Student: The target is an ATPase from Corynebacterium, possibly just one domain of it. Its site is a helical surface with both charged and nonpolar side chains, and the binder is an antibody Fv.

Target sequence: MESPPTEPLNPVTVERRILELSNLIAQGVKQVTDHLRSYRQADAEYDRAKARAQLAAEGKTVADREAAVELATVAERDARDVAEVAYSHVNRRVKAFEKELDAIRSIGANVRQMYSVAGRGEGA

Starting design: VH: QVQLVQSGAEVKKPGASVKVSCKASGYDFDDPSIHWVRQAPGQGLEWMGYIETVDDYTKYNEKFKGKATMTSDTSASTAYMELSSLRSDDTAVYYCARKKGPRLRYFAYWGQGTTVTVSS VL: DIVMTQSPSTLSASVGDRVTITCKASQSINKELAWYQQKPGKAPKLLISDANKLQSGVPSRFSGSGSGTEFTLTISSLQPDDFATYFCQQGFSSSLTFGQGTKLEIK

In silico complex, binder last:
């Protein structure tokens, strides 16, 4: 449920959205951690693949040997890049939810103030 | 805009410990790690290791295992590095640093440095 | 560990000179090399990544080249602001290492 609210902002709808965002953030933090660990593993595997390819590289020029390393490590590089994109996606999503939570908390303070003034009435 | 602000200079006696802090702001969205780099007076730069603040995973340069301990406080956006059993050759400027993204291994962002002086 | 060796250790030059600093790696690091500038009392500043990619805000008189084991940083026309120590750093291994530095002094 990622869509913005379609109802008017009042103390009830603000509180509901805060709870929704808190839950999305908690779920997202777990996902960020899991994807970071996967990225770290893929990055380590790419390091090992580069080391193996460097030891096996043949060619008369530095450029030829570099090309050999790059070709021999395509799969590991691609896996690292995919894992990095996955990590970046979830990390950015959590940060976006955190920013929205900050904004809606500020709105909620204003909304509560408006309803507090209205509920007190003048000349009680 | 990423900024790294470190704690102030420290003067310590041999055998003491010191804890340097590094507060991050303007958060680098793609890289959760804080690296530490040492520079002894008149010397070059030495990479000490890093901490990933999301899960407190650490990797140390072997030279500094047992000397340095890296921790973090995610709620304060702050990383710490503690140096134990200080000796005079631990006198140096200690920098925290961050990369632009998780797969890059170059430091685009640096703290201002914390001078630790160990003298009897 | 991959040892990074810079030369020269100290370089004296005049404003307007073309200067070249070299960095040699103990094994091939492909193009995974960065150059930093450090002025006295300041943190290092990233100038170049991936051997030849100039960082935003770095003057175009700075350039990098090389691959494998030998790399160069060139300043095409030395300016007074370029007085500093320069470091190379390899990013090929996750155990990062720096060169020992080259101090650039103006005559």
């Amino acid at each position: 449920m990622e869509s913005p609210p379609t109802e008017p902002l009042n103390p009830v709808t603000v509180e509901r959205r805060i709870l929704e965002l808190s839950n999305l953030i908690a779920q997202g933090v777990k996902q960020v951690t899991d994807h970071l660990r996967s990225y770290r593993q893929a990055d380590a595997e790419y390091d090992r693949a580069k080391a193996r390819a460097q030891l096996a590289a043949e060619g008369k020029t530095v450029a030829d040997r570099e090309a050999a390393v790059e070709l021999a490590t395509v799969a590991e590089r691609d896996a690292r890049d995919v894992a990095e994109v996955a990590y970046s996606h979830v990390n950015r999503r959590v940060k976006a939810f955190e920013k929205e939570l900050d904004a809606i908390r500020s709105i909620g303070a204003n909304v509560r103030q408006m309803y507090s003034v209205a509920g007190r009435g003048e000349g009680a | 805009q990423v900024q790294l602000v470190q704690s102030g200079a420290e003067v310590k006696k041999p055998g003491a410990s010191v804890k340097v802090s590094c507060k991050a702001s303007g958060y680098d969205f793609d890289d959760p790690s804080i690296h530490w780099v040492r520079q002894a007076p008149g010397q070059g730069l030495e990479w000490m290791g890093y901490i990933e603040t999301v899960d407190d995973y650490t990797k140390y340069n072997e030279k500094f295992k047992g000397k340095a301990t890296m921790t973090s406080d995610t709620s304060a956006s702050t990383a710490y590095m503690e140096l134990s059993s200080l000796r005079s050759d631990d006198t140096a400027v200690y920098y925290c640093a961050r990369k632009k993204g998780p797969r890059l291994r170059y430091f685009a962002y640096w703290g201002q440095g914390t001078t630790v002086t160990v003298s009897s | 560990d991959i040892v990074m060796t810079q030369s020269p250790s100290t370089l004296s030059a005049s404003v307007g000179d073309r200067v070249t600093i070299t960095c040699k790696a103990s094994q091939s690091i492909n193009k995974e090399l960065a150059w930093y500038q450090q002025k006295p009392g300041k943190a290092p500043k990233l100038l170049i990544s991936d051997a030849n990619k100039l960082q935003s805000g770095v003057p175009s008189r700075f350039s990098g080249s090389g691959s494998g084991t030998e790399f160069t940083l060139t300043i095409s026309s030395l300016q007074p602001d370029d007085f500093a120590t320069y470091f190379c750093q390899q990013g090929f291994s996750s155990s990062l290492t720096f060169g020992q530095g080259t101090k650039l002094e103006i005559k």

Tutor: However believable they look, these structures and binding effects are computed, not measured. Numbering is sequential along each chain. HC and LC mark the binder's heavy and light chain residues, and unmarked residues are the target's. Each variant is built on and compared with the incumbent, the best design so far.

Student: LC Phe92, in CDR-L3, rests against Lys50 and shares a backbone hydrogen bond with it. What does LC F92N do?

Tutor: Computed binding is about the same, so the start remains the incumbent. Asparagine keeps the hydrogen bond and loses the packing, which suggests the ring adds little.

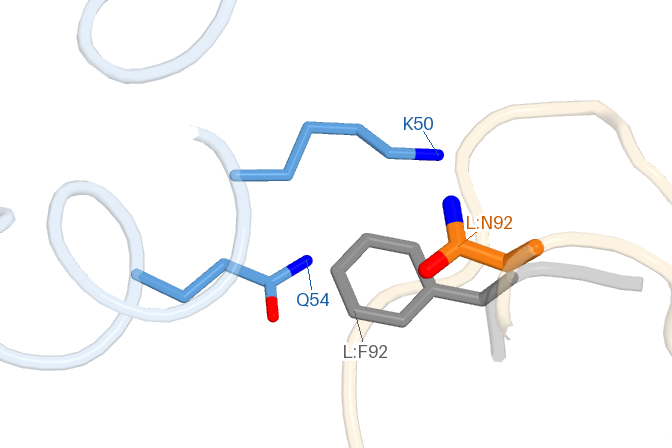
LC F92N beside Lys50 and Gln54, with the old side chain gray, the new one orange and target residues blue. Dashes in these pictures mark polar contacts in a single prediction; the text goes by what most predictions agree on, which may be fewer bonds.

Student: HC Glu52, in CDR-H2, touches Leu36 and Arg40 and forms a salt bridge with the latter. What about HC E52D?

Tutor: It outperforms in silico and becomes the incumbent. Aspartate keeps the bridge and the Leu36 contact but no longer packs against Arg40. The shorter side chain may fit the same charge into the space more easily.

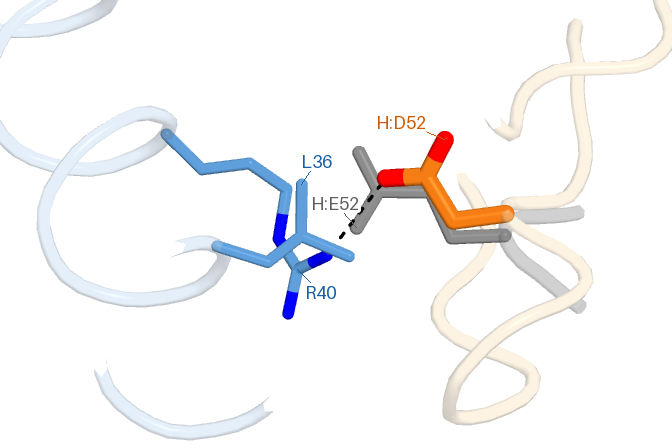
HC E52D with the target's Leu36 and Arg40.

Student: HC Arg103, in CDR-H3, pairs with Asp81 and Glu84, has a backbone hydrogen bond to Tyr39, and lies against Arg80. How does HC R103N fare?

Tutor: Computed binding goes up, and the mutation is carried forward. Asparagine keeps the backbone bond and trades the salt bridges for hydrogen bonds to Tyr39 and Asp81, while HC Asp30 gains one to Asn91. A neutral polar group probably suits this mixed patch because Arg80 does not repel it.

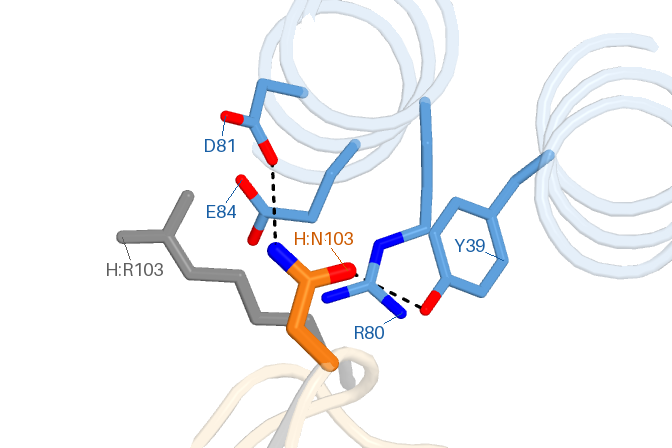
HC R103N among Tyr39, Arg80, Asp81 and Glu84.

Student: LC Glu32, in CDR-L1, forms a salt bridge with Lys50. What if LC E32K reverses its charge?

Tutor: The variant is roughly level by the score and is not kept. Lysine finds no lasting target contact, so that bridge seems dispensable.

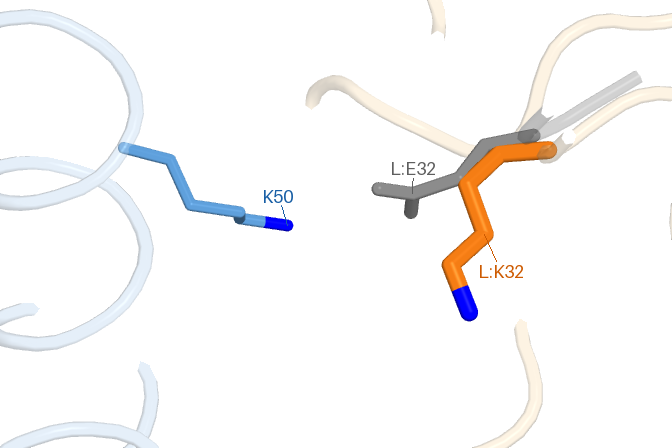
LC E32K near the target's Lys50.

Student: HC Tyr57, in CDR-H2, leans on Arg40. What happens with HC Y57E?

Tutor: It is computed to be strongly unfavorable, so tyrosine stays. No reliable pose emerges, leaving the new contacts unknown. Perhaps the ring gives the arginine a broad supporting surface that an opposite charge cannot replace.

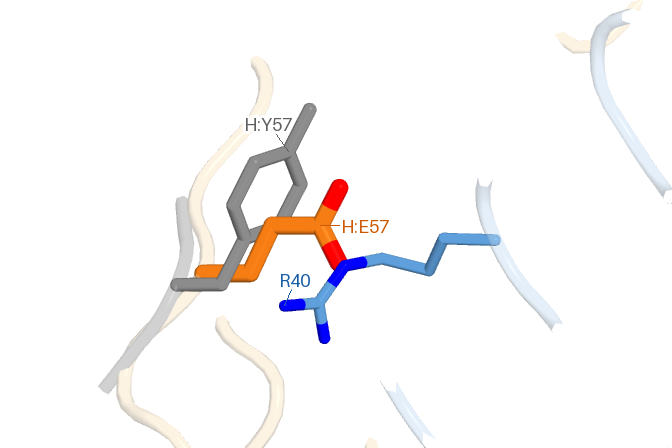
HC Y57E overlaid on the incumbent's pose, beside Arg40.

Student: In the same loop, HC Val54 nestles against Val32, Thr33 and Leu36. And HC V54N?

Tutor: That one underperforms in silico. Asparagine hydrogen-bonds to Thr33 and still touches Leu36, but the other packing goes, as does the bond from HC Asp30 to Asn91. This largely nonpolar patch appears to prefer a hydrophobic partner.

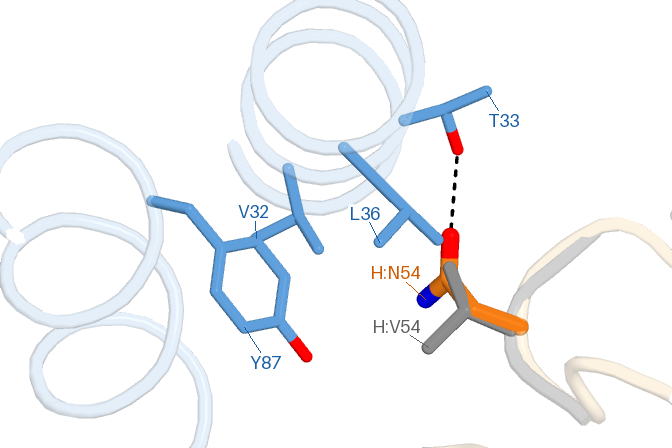
HC V54N with Val32, Thr33, Leu36 and Tyr87.

Student: HC Asn103 hydrogen-bonds to Tyr39 and Asp81 and fits against Tyr39, Arg80 and Glu84. How does HC N103L compare?

Tutor: It is inferior by the score, so asparagine remains. Leucine preserves the packing without the hydrogen bonds. Taken with the arginine result, this suggests the position needs polar bonding as well as freedom from repulsion.

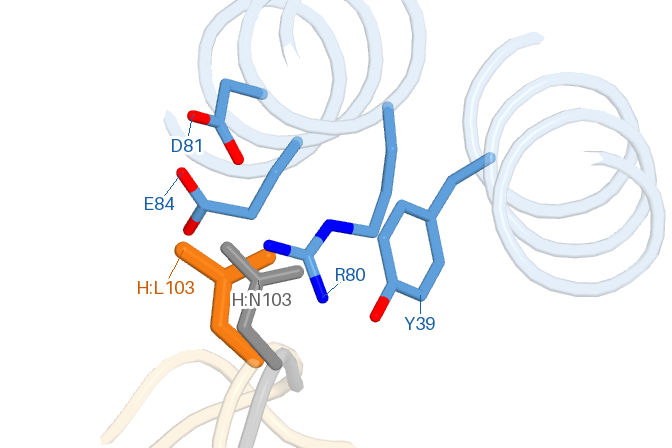
HC N103L among Tyr39, Arg80, Asp81 and Glu84.

Student: HC Asp55, in CDR-H2, makes salt bridges with Arg37 and Arg40. What comes of HC D55I?

Tutor: Computed binding goes down. Isoleucine touches Thr33, Leu36 and Arg37 but cannot balance their neighborhood's positive charge, which is the likely cost. Arg40 now pairs with HC Asp31 and sits near the like-charged HC Lys99, while HC Asp30 loses some packing.

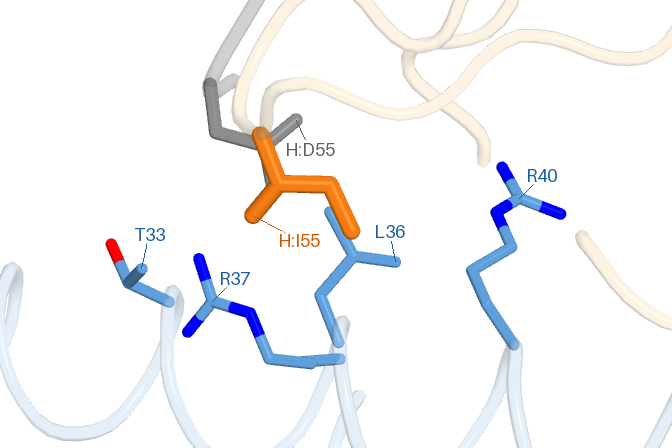
HC D55I with Thr33, Leu36, Arg37 and Arg40.

Student: And HC D55E, which offers those same arginines a longer acid?

Tutor: It underperforms by a wide margin in silico. Glutamate keeps the bridges and touches Thr33, so local contacts do not explain the drop. Elsewhere, HC Asp30 loses Ser88 and Asn91, and HC Phe29 gains a backbone bond to Asn91. The extra length may shift how the binder sits.

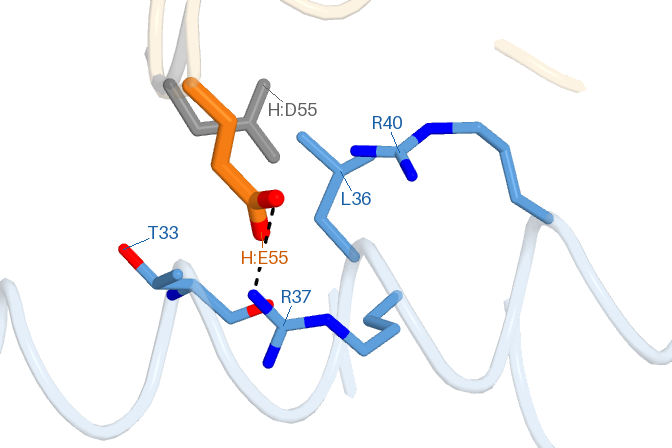
HC D55E beside Thr33, Leu36, Arg37 and Arg40.

Student: HC Asp30, in CDR-H1, pairs with Arg92, hydrogen-bonds to Ser88 and Asn91, and has a backbone bond to Tyr87. What about HC D30L?

Tutor: The mutation is computed to be unfavorable. Only the backbone bond survives, and a new contact between HC Asp28 and Lys95 apparently cannot make up for the lost polar network.

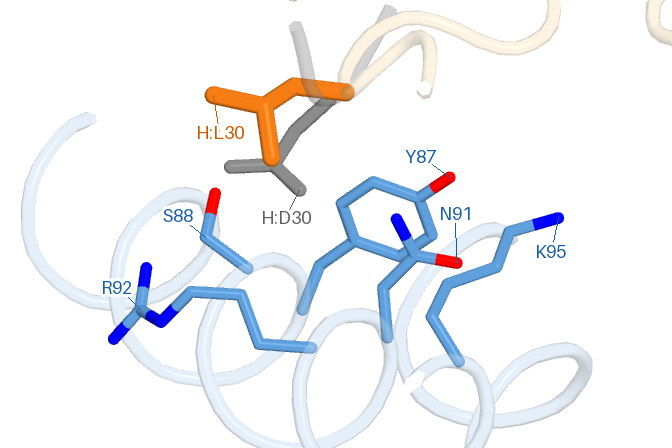
HC D30L with Tyr87, Ser88, Asn91, Arg92 and Lys95.

Student: HC Asp52 touches Leu36 and pairs with Arg40. What does HC D52N do?

Tutor: Computed binding goes down sharply. Asparagine still touches Leu36, but the salt bridge disappears and contacts around HC Phe29 and HC Asp30 rearrange. Since amide and acid are nearly the same size, charge is probably what matters.

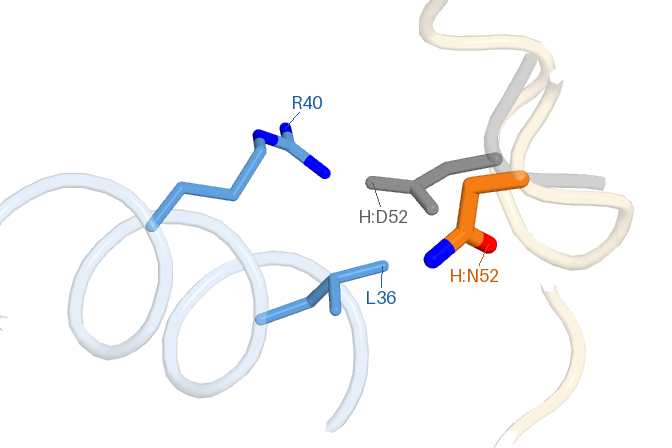
HC D52N next to Leu36 and Arg40.

Student: Back at HC Asp55, the partner of Arg37 and Arg40, how does HC D55M fare?

Tutor: It is far inferior by the score. Methionine lies along Leu36, Arg37 and Arg40. As with isoleucine, Arg40 ends up near HC Asp31 and HC Lys99, and HC Asp30 loses contacts. Nonpolar packing seems a poor substitute for the salt bridges.

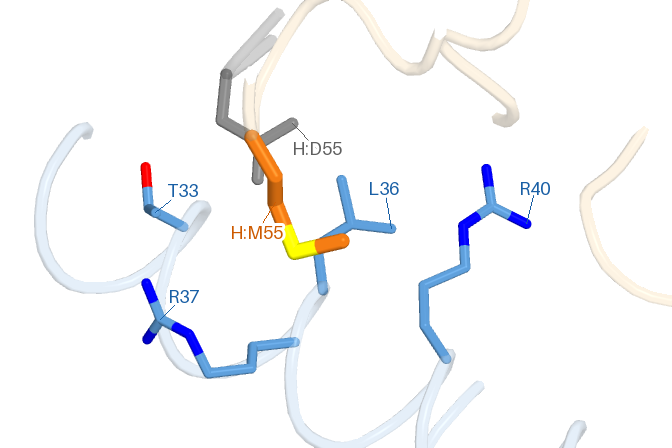
HC D55M with Thr33, Leu36, Arg37 and Arg40.

Student: HC D30K puts lysine where aspartate meets Tyr87, Ser88, Asn91 and Arg92. What follows?

Tutor: This is computed to be very unfavorable. Lysine only grazes Tyr87, HC Asp55 loses its bridge to Arg37, and HC Pro102 comes off Tyr87. Repulsion from Arg92 could explain why it costs more than leucine does.

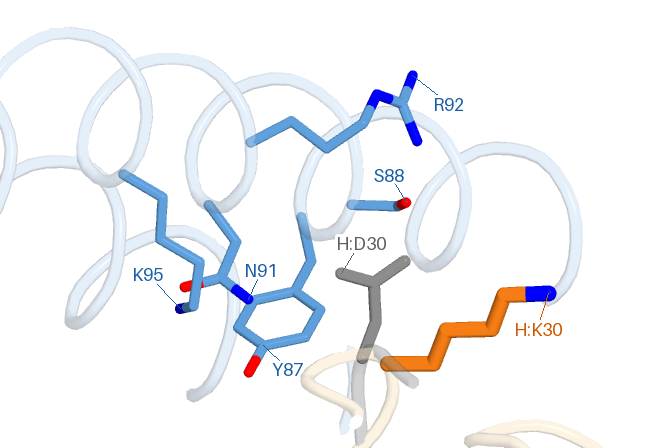
HC D30K near Tyr87, Ser88, Asn91, Arg92 and Lys95.

Student: What if HC D55Q replaces the acid bridging Arg37 and Arg40 with an amide?

Tutor: The variant underperforms badly in silico, and its pose is too uncertain to read contacts from. Glutamine is both longer and uncharged, and the substitutions here together suggest that short reach and negative charge both count.

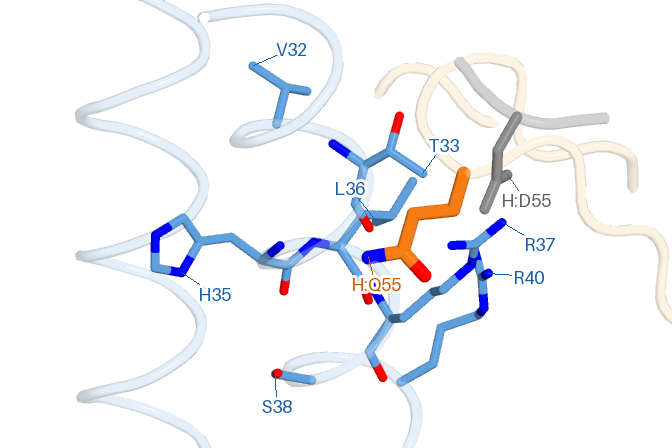
HC D55Q overlaid on the incumbent's pose, with target residues including Thr33, Leu36, Arg37 and Arg40.

Student: HC Gly101, in CDR-H3, has no consistent contact with the target. What about HC G101R?

Tutor: It is superior by the score and becomes the incumbent. Arginine lies against Glu84 and forms a salt bridge with it, and HC Asn103 gains hydrogen bonds to the same residue. These gains seem to outweigh HC Asp30 losing its Asn91 bond and its packing against Arg92.

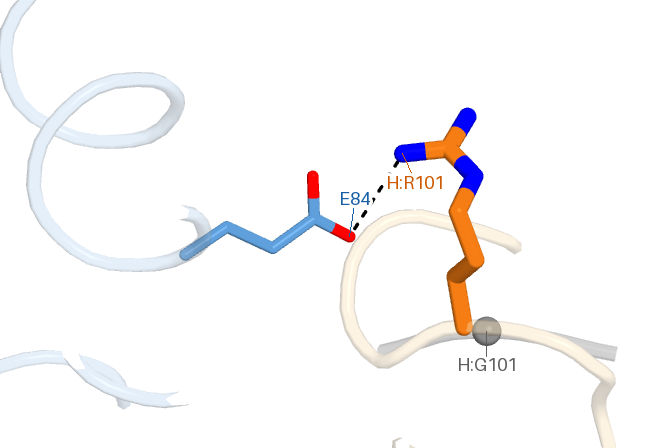
HC G101R with the target's Glu84.

Student: LC Ser93, in CDR-L3, just brushes Asp47. How does LC S93N compare?

Tutor: It is computed to be about neutral, and serine stays. Asparagine is equally peripheral, and LC Ser94 loses a hydrogen bond to Asp47 at no evident cost.

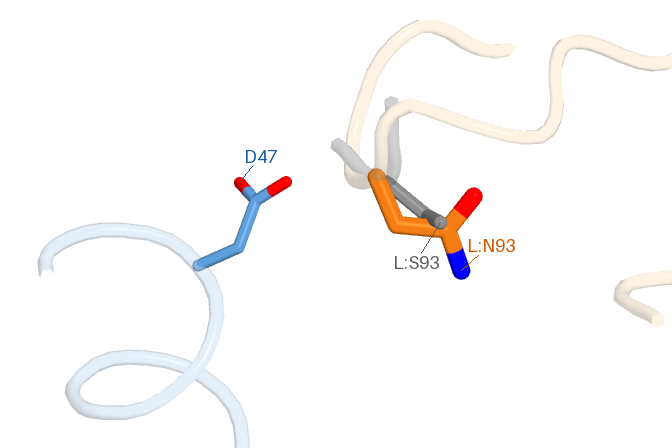
LC S93N near the target's Asp47.

Student: HC Arg105, in CDR-H3, bridges to Asp43 and Asp47 while sitting near the positive Lys50 and Arg80. What does HC R105H do?

Tutor: Computed binding goes down, so the incumbent stands. Histidine makes only glancing contact with Asp43 and Arg80, and LC Glu32 loses its bridge to Lys50. Arginine's reach to the acids is probably worth the nearby repulsion.

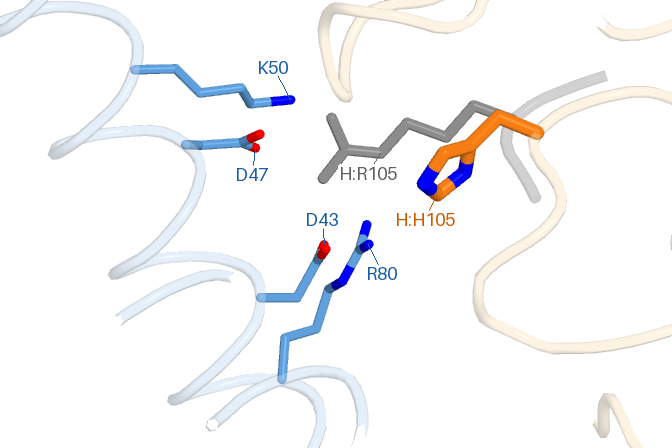
HC R105H among Asp43, Asp47, Lys50 and Arg80.

Student: Which design is best overall?

Tutor: The one carrying HC E52D, HC R103N and HC G101R. It is far superior to the start by the score, and its interface is predicted with confidence.

Final design: VH: QVQLVQSGAEVKKPGASVKVSCKASGYDFDDPSIHWVRQAPGQGLEWMGYIDTVDDYTKYNEKFKGKATMTSDTSASTAYMELSSLRSDDTAVYYCARKKRPNLRYFAYWGQGTTVTVSS VL: DIVMTQSPSTLSASVGDRVTITCKASQSINKELAWYQQKPGKAPKLLISDANKLQSGVPSRFSGSGSGTEFTLTISSLQPDDFATYFCQQGFSSSLTFGQGTKLEIK

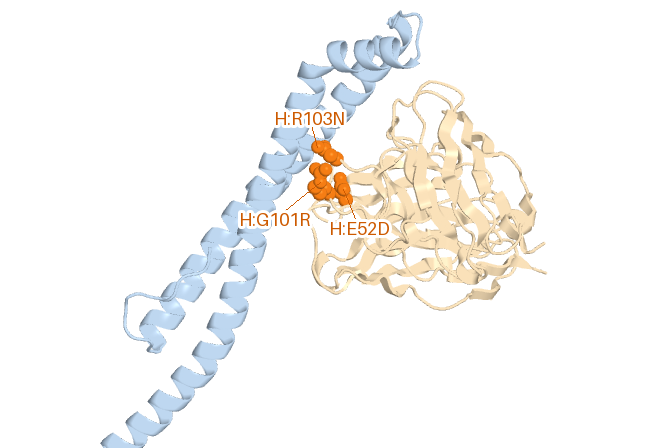
The whole final complex, with the target pale blue, the binder pale orange and the side chains from HC E52D, HC G101R and HC R103N as orange spheres.

Student: So what does this target want from a binder?

Tutor: The predictions favor an interface carried by the heavy chain, with charges matched patch by patch. Short acids suit the target's arginines: HC Asp52 for Arg40, HC Asp55 for Arg37 and Arg40, and HC Asp30 for Arg92. Alongside them, hydrophobic HC Val54 covers Val32, Thr33 and Leu36, and aromatic HC Tyr57 supports Arg40. The target's acids call for arginine, with HC Arg101 at Glu84 and HC Arg105 at Asp43 and Asp47. Where Arg80 adjoins Asp81, the neutral, hydrogen-bonding HC Asn103 is preferred.

They disfavor neutralizing or reversing those heavy chain acids, lengthening HC Asp52 or HC Asp55, trading polar bonds for hydrophobic bulk, making the packing residues more polar, and swapping HC Arg105 for histidine. The mutations tried at LC Glu32, LC Phe92 and LC Ser93 make little difference to computed binding.